The target was a Sel1 repeat family protein from Alphaproteobacteria.

Target sequence: MGLNNPPRPSEASIWYGKAAEAGLPQAQHNLGLLRAEGRGVRKDIILAYFWLKVSSQKLISSRKALNNLHKSQKFSKDQIRKINQLLRAYYYKN

Starting nanobody (VHH), numbered sequentially along the chain: DVQLQASGGGSVQAGGSLRLSCVASQNNESFARLGWYRQVPGSQRERVALIFADLGAYAGSVEGRFTISRDNAKNSIYLQMNNLKPEDSAVYYCRAVYDKQYWGQGTQVTVSS

Predicted complex (target, then binder):
Amino acid sequence: MGLNNPPRPSEASIWYGKAAEAGLPQAQHNLGLLRAEGRGVRKDIILAYFWLKVSSQKLISSRKALNNLHKSQKFSKDQIRKINQLLRAYYYKN
Amino acid sequence: DVQLQASGGGSVQAGGSLRLSCVASQNNESFARLGWYRQVPGSQRERVALIFADLGAYAGSVEGRFTISRDNAKNSIYLQMNNLKPEDSAVYYCRAVYDKQYWGQGTQVTVSS
Repeated sequence: MGLNNPPRPSEASIWYGKAAEAGLPQAQHNLGLLRAEGRGVRKDIILAYFWLKVSSQKLISSRKALNNLHKSQKFSKDQIRKINQLLRAYYYKN
Repeated sequence: DVQLQASGGGSVQAGGSLRLSCVASQNNESFARLGWYRQVPGSQRERVALIFADLGAYAGSVEGRFTISRDNAKNSIYLQMNNLKPEDSAVYYCRAVYDKQYWGQGTQVTVSS
């Protein structure tokens, strides 16, 4: 595994997303939280839920964060459909 | 069913640029897994670039030279290819995944030295 020497923020975001897409649970968890808060990335509650749902299969902290999101946020039918679409597409590799 | 139409290939000198386009028939694809792949005869298709969950990823051989992007209003994805090299010559295919995978018909890119 090689890392590019001091990347710009957008390049670091690409590397971070690579780890999450590759299935590293802590990266998925952290990306989910960033998306929920809009820190360094555009706030997106659908993507926040998606990443936390994926990482919650392995991390208790992700399950807790997901539960908190459910308490603070009401999801529409359309948002739920989009989350499910992402979940299906995530597991369709290659 | 989703249909993908790829275009923008052609012949260019090394160091040149091309922009590939791929138009999808379905308009709610912001959360699909979208990518560009390439293939030379006798080899397997290789992934060149990916968009998923608003993240982009690239093969190491094209990183810094190619940029994948999308325009959801036009149901389109693009591959901007800069500083092209002869080894980038291939048929380029767009791919979309949501319920199953869908492939475009391919567009030939030829880079001469």

All structures and binding effects described here came from computation, and none was measured.

The first step was V97I + K100Y, both in the binder's CDR3. Val97 had packed on the target's Tyr92, which Lys100 only grazed. When the pair was introduced into the starting design, predicted binding declined sharply. The variant had no reliable pose, so the damage could not be traced to a contact or to either replacement.

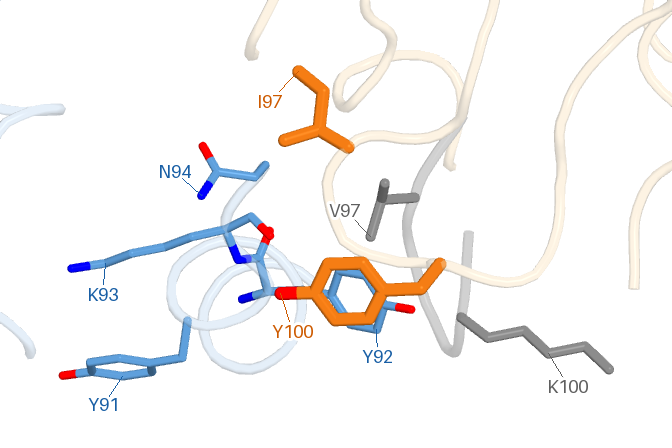
V97I + K100Y laid onto the earlier pose near target Tyr92 and Asn94, with old side chains gray, new ones orange and target residues blue. Only one of the repeated predictions is pictured each time, with dashes for its possible hydrogen bonds; only those that persist from model to model count as bonds in the text.

Step 2 combined A53G in CDR2 with V97I. The binder's Ala53 had rested against the target's Trp51, and Val97 against Tyr92. I'd call the pair a loser for predicted binding. No dependable pose emerged. Glycine removes a methyl group and frees the backbone, which may have weakened the fit at Trp51, but its effect was not isolated.

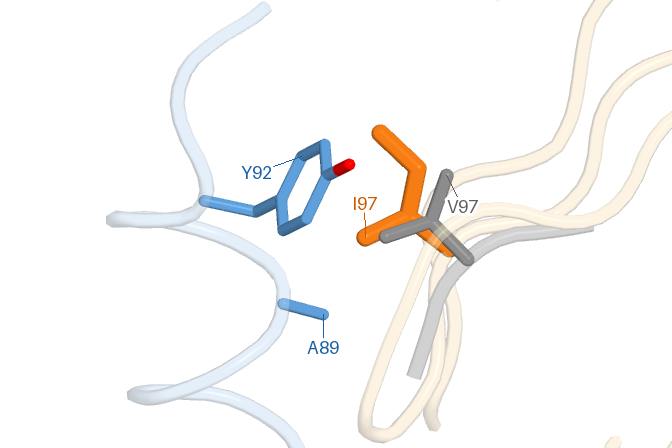
V97I beside target Ala89 and Tyr92.

Step 3 was N28I, at a CDR1 position with no lasting target contact. Relative to the current lead, still the starting design, it made the nanobody a poorer binder in the prediction. Ile28 found no steady partner either. The binder's Phe31 left target Leu47, Lys82 and Leu86, while Ala32 gained Leu86 and Phe52 gained Trp51. This exchange did not clearly explain the decline.

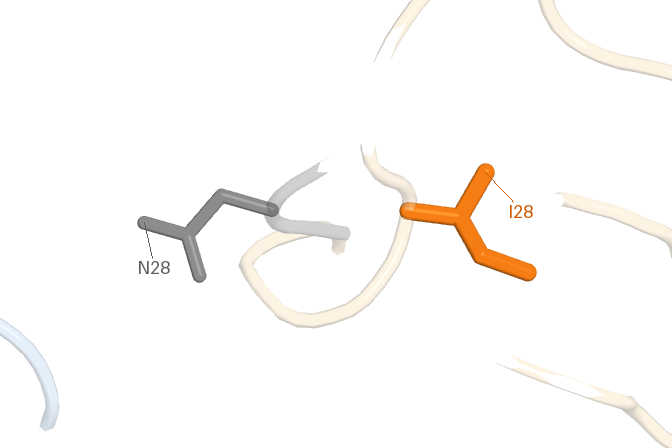
N28I with the old binder laid onto the new pose and no target residue near enough to draw.

Step 4, F31V + F52M, replaced two binder aromatics. Phe31 in CDR1 had packed on target Ile46, Leu47, Lys82 and Leu86, and Phe52 in CDR2 on Phe50, Leu86, Ala89 and Tyr90. With the pair, the modelled hold on the target loosened. The pose was uncertain. Short valine and flexible methionine may have covered this largely hydrophobic surface less well than flat rings, though either could have been responsible.

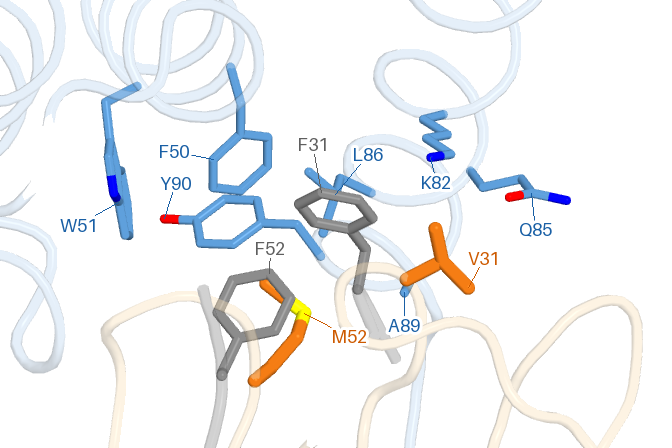
F31V + F52M among target Phe50, Trp51, Lys82, Leu86, Ala89 and Tyr90.

Step 5 was F52V + L55Q, both in CDR2. Binder Phe52 had occupied the patch around target Phe50 and Tyr90, and Leu55 had touched Gly17, Leu31 and Trp51. When these entered the current lead, computed binding fell steeply. The model could not place the variant with confidence. Shrinking one hydrophobic side chain and making another polar plausibly stripped away too much nonpolar contact.

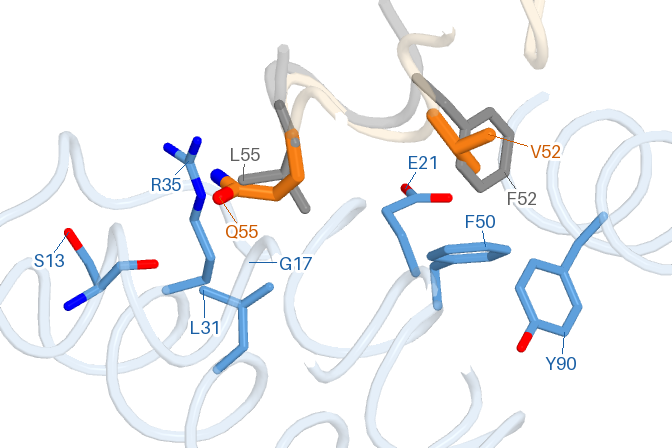
F52V + L55Q near target Gly17, Leu31, Phe50 and Tyr90.

Step 6 joined N28Y with A53I. The binder's Asn28 had lacked a steady partner, while Ala53 had packed on target Trp51. On the prediction, I'd call this a loser for binding. There was no trustworthy pose to inspect. Branched isoleucine may have crowded Trp51, but position 28 had already proved sensitive without touching the target.

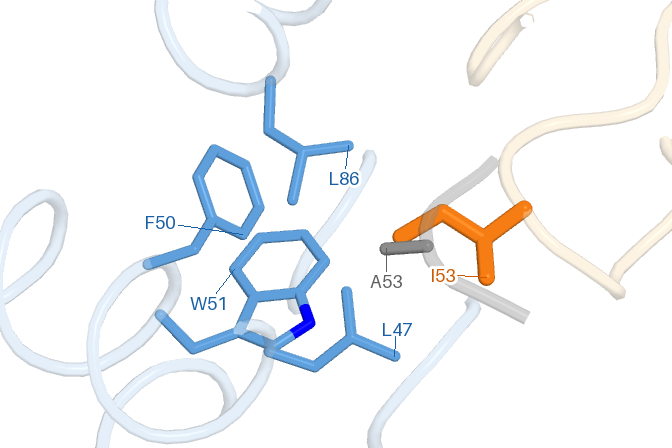
A53I near target Leu47, Phe50, Trp51 and Leu86.

Step 7 took K100Y alone, at the CDR3 lysine that had brushed target Tyr92. Relative to the current lead, the variant was predicted to be a poorer binder. Its pose was unresolved, leaving the cause unclear. Tyrosine here was harmful by itself, so it probably contributed to the larger loss in step 1.

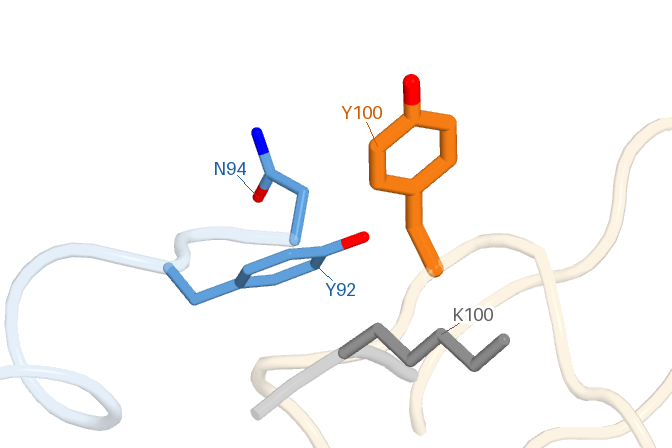
K100Y laid onto the earlier pose beside target Tyr92 and Asn94.

Step 8 was A57F in CDR2 plus Y98G in CDR3. Neither Ala57 nor Tyr98 had kept steady contact with the target. With A57F + Y98G, the predicted hold tightened, and this became the current lead. The pose shifted, and Phe57 packed on target Gly17, Lys18 and Glu21, while Gly98 had no steady contact. A helical glycine leaves an open patch that a ring can cover, which might explain the gain, although removing Tyr98 could also have eased the shift. Binder Ala32, Arg33 and Phe52 gained packing on Leu86, Ala89 and Trp51, respectively. Phe31 lost the same contacts as in step 3, so these were apparently dispensable.

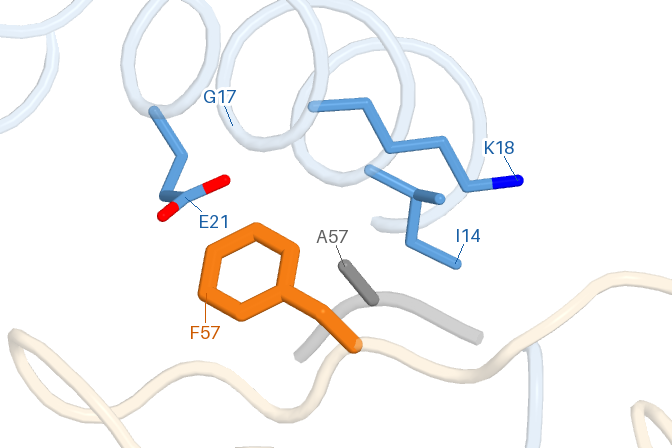
A57F beside target Ile14, Gly17, Lys18 and Glu21.

Step 9 was L55M. In the shifted pose, the binder's Leu55 only skimmed target Gly17, Leu31 and Arg35. When L55M was introduced into the current lead, modelled binding improved, and the replacement was kept. Met55 packed on Gly17. Its longer, unbranched side chain probably reached the helix more easily than leucine, while staying nonpolar, unlike the glutamine of step 5.

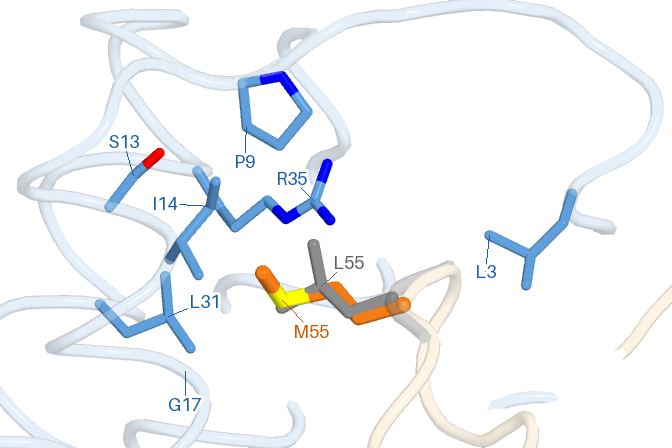
L55M near target Ser13, Ile14, Gly17, Leu31 and Arg35.

Step 10 paired S30D in CDR1 with A53G. Binder Ser30 had lightly touched target Gln85, and Ala53 had packed on Trp51. I'd call the combination a loser for computed binding. Asp30 still only grazed Gln85, while Gly53 lost Trp51 and merely brushed Leu47 and Leu86. The missing methyl group was a likely cause, consistent with step 2, though the new charge could have contributed.

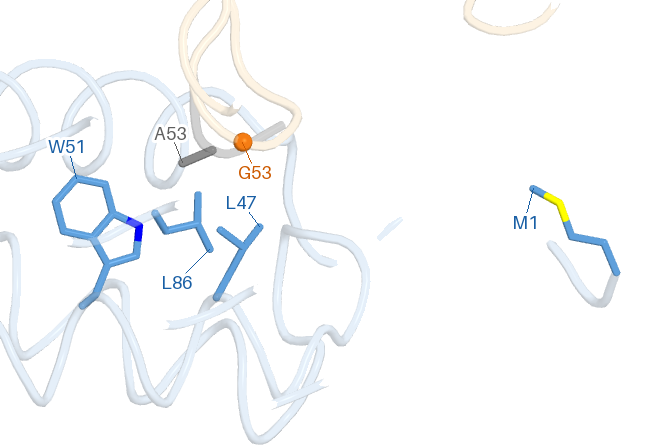
A53G near target Leu47, Trp51 and Leu86.

Step 11 tried V97I alone. The binder's Val97 now lay against target Ala89 and Tyr92. Relative to the current lead, V97I gave a roughly equivalent binder in the model and was not kept. Ile97 packed on the same residues, so the extra carbon seemed to be tolerated without adding much. Binder Arg33 lost its packing on Lys93, and Arg95 its hydrogen bond to the Tyr92 backbone.

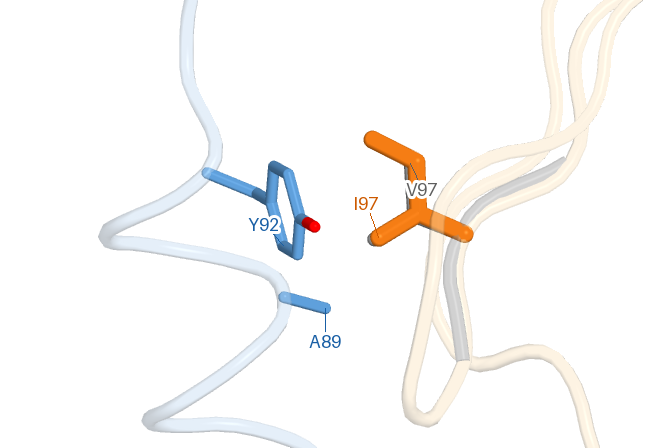
V97I against target Ala89 and Tyr92.

Step 12 was V97L + Q101Y in CDR3. Val97 had contacted target Ala89 and Tyr92, and Gln101 had contacted Tyr92. With the pair, the predicted hold was essentially unchanged, and the current lead stayed. Both new side chains kept the old partners. The backbone of binder Ser30 gained a hydrogen bond to Gln85, but Leu50 left Glu21 and Phe52 left Leu86 and Ala89. Gains and losses may have cancelled.

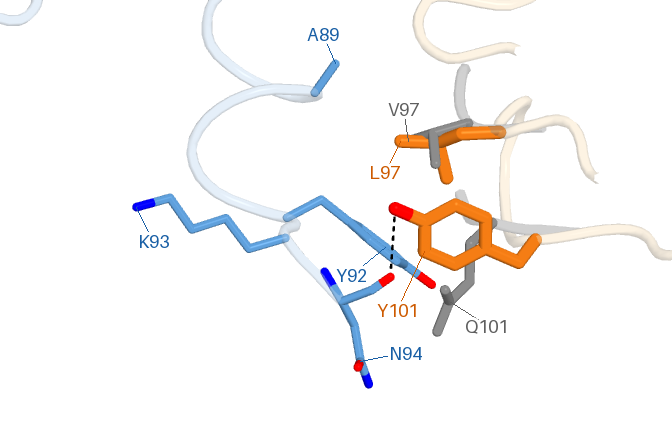
V97L + Q101Y near target Ala89, Tyr92, Lys93 and Asn94.

Step 13 combined R33L in CDR1 with V97I. Binder Arg33 had formed a salt bridge with target Glu21, and had packed on Ala89 and Lys93 while hydrogen bonding to their backbones. Val97 had packed on Ala89 and Tyr92. When R33L + V97I was introduced, predicted binding improved greatly, and both replacements passed into the current lead.

Leu33 kept the packing on Ala89 and Lys93 without the polar bonds, and Ile97 now lay on Arg88 and Ala89. The binder's framework Tyr37 gained a hydrogen bond to the Lys93 backbone and Ala32 gained packing on Gln85, although Leu50 left Glu21 and Arg47 came near the like charge of Lys93. Since V97I alone had been neutral on the same design, R33L probably drove the gain, possibly helped by its partner. Leucine may have suited the small Ala89 and the hydrocarbon stem of Lys93 better than a bulky cation that is costly to bury.

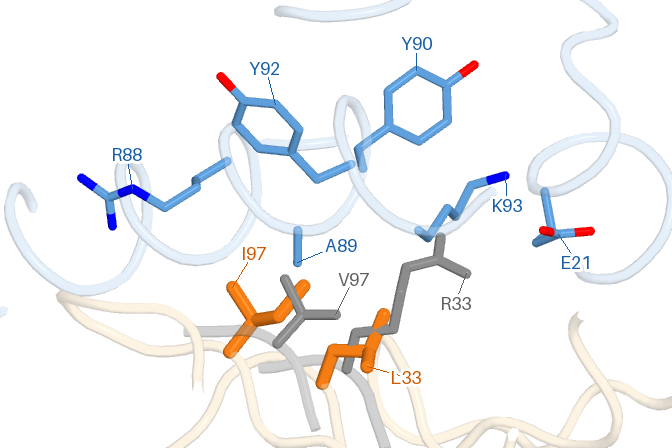
R33L + V97I among target Glu21, Arg88, Ala89, Tyr92 and Lys93.

Step 14 was F52W. The binder's Phe52 had been nestled among target Phe50, Trp51, Leu86, Ala89 and Tyr90. I'd call F52W a heavy loser for predicted binding. No convincing pose remained. The larger indole probably did not fit a space that phenylalanine already filled. Together with the paired methionine and valine variants, this suggested a site selective for shape as well as hydrophobicity.

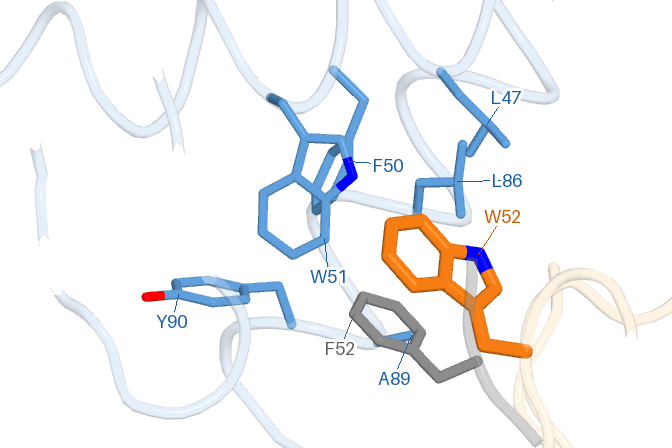
F52W laid onto the earlier pose among target Phe50, Trp51, Leu86, Ala89 and Tyr90.

Step 15 was S30A, at a binder serine that by now hydrogen bonded to target Gln85. Relative to the current lead, it made the nanobody a far poorer binder in the calculation. The variant could not be placed reliably. Alanine is essentially serine without the hydroxyl, so that group appeared important, perhaps through its bond to Gln85.

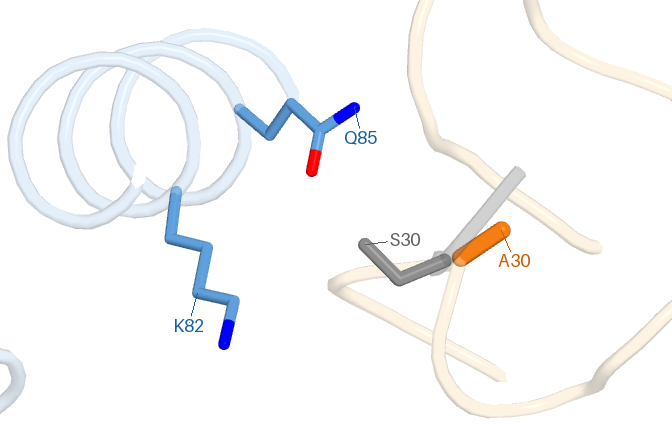
S30A beside target Lys82 and Gln85.

Step 16, S30L, changed the same binder serine, the partner of target Gln85. With S30L, the expected hold loosened drastically. Again the pose was uncertain. Extra nonpolar bulk evidently did not substitute for the hydroxyl. Counting the paired aspartate, tried before this bond was present, no alternative had improved on serine.

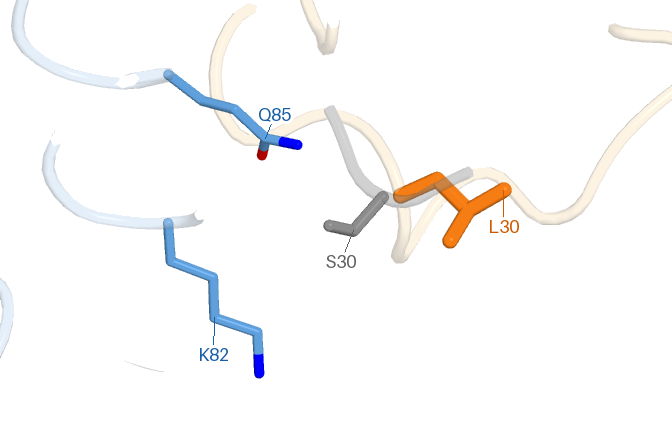
S30L laid onto the earlier pose beside target Lys82 and Gln85.

Step 17 was A53I + I97L. Binder Ala53 had packed on target Trp51, and Ile97 on Arg88 and Ala89. When the pair entered the current lead, computed binding dropped sharply. No credible pose was found. Leu97 had been tolerated in step 12, whereas Ile53 had also featured in the loss at step 6. Crowding at Trp51 was therefore the likelier explanation, though it was never isolated.

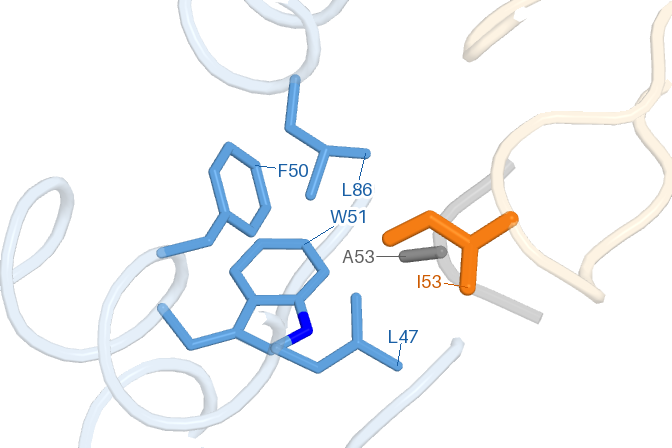
A53I beside target Leu47, Phe50, Trp51 and Leu86.

Step 18 was D99Q + Q101S in CDR3. Binder Asp99 had made a salt bridge with target Arg81, a hydrogen bond to Gln85 and a backbone hydrogen bond to Arg88. Gln101 had packed on Tyr92. I'd call the pair a major loser for modelled binding. The pose became unreliable. Neutral glutamine cannot form the salt bridge and serine offers less reach toward Tyr92, so either or both may have mattered.

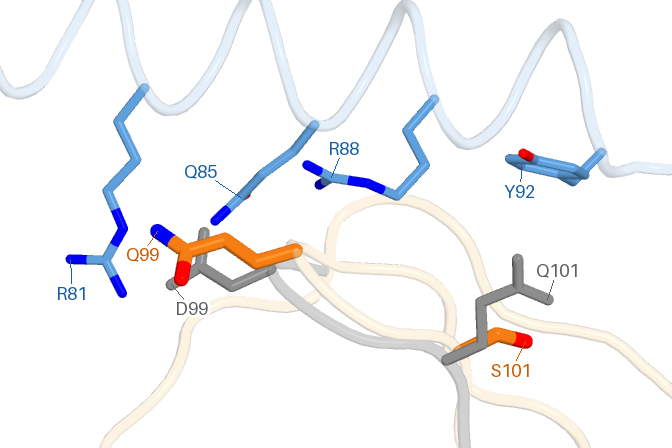
D99Q + Q101S laid onto the earlier pose near target Arg81, Gln85, Arg88 and Tyr92.

The best design was the one from step 13, carrying R33L + L55M + A57F + V97I + Y98G. It had a confidently modelled interface and was predicted to bind far better than the start.

Final sequence: DVQLQASGGGSVQAGGSLRLSCVASQNNESFALLGWYRQVPGSQRERVALIFADMGFYAGSVEGRFTISRDNAKNSIYLQMNNLKPEDSAVYYCRAIGDKQYWGQGTQVTVSS

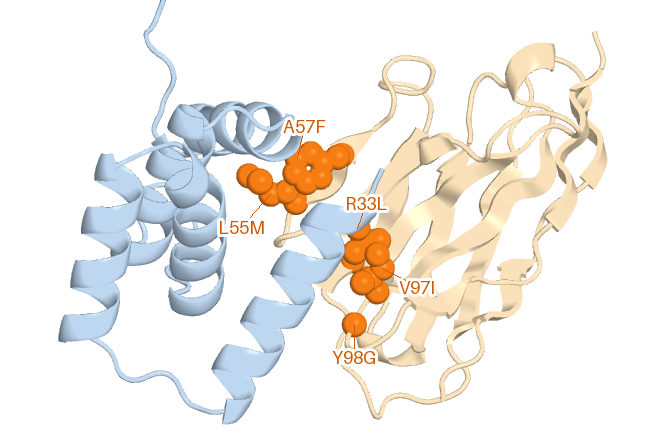
The whole final complex, with the target pale blue, the binder pale orange and side chains that differ from the start as orange spheres.

The predictions favored a binder that covered the target's helices with closely fitted nonpolar side chains. At the center, they preferred phenylalanine at binder position 52, against target Phe50, Trp51, Leu86, Ala89 and Tyr90, with a small alanine at 53 beside Trp51. Target Gly17 suited flexible methionine at 55 and apparently an aromatic ring at 57, which arrived together with Gly98. Around target Ala89, leucine seemed preferable to arginine at 33, while 97 accepted valine, isoleucine or leucine, depending on context.

Polar contacts surrounded this packing in the favored model. Binder Ser30 offered a hydroxyl to target Gln85, Asp99 an acid to Arg81, and Gly98 a backbone hydrogen bond to Arg88. The framework's Tyr37, Arg47 and Glu63 engaged the target's Lys93 backbone, Glu21 and Lys18, respectively, though these positions were never varied.

The predictions argued against tryptophan at binder position 52, nonpolar replacements at 30, isoleucine at 28 and tyrosine at 100. On the weaker evidence of paired replacements, they also discouraged shrinking Phe52, moving Ala53 to a smaller or larger residue, making 55 polar, and giving up the charge of Asp99.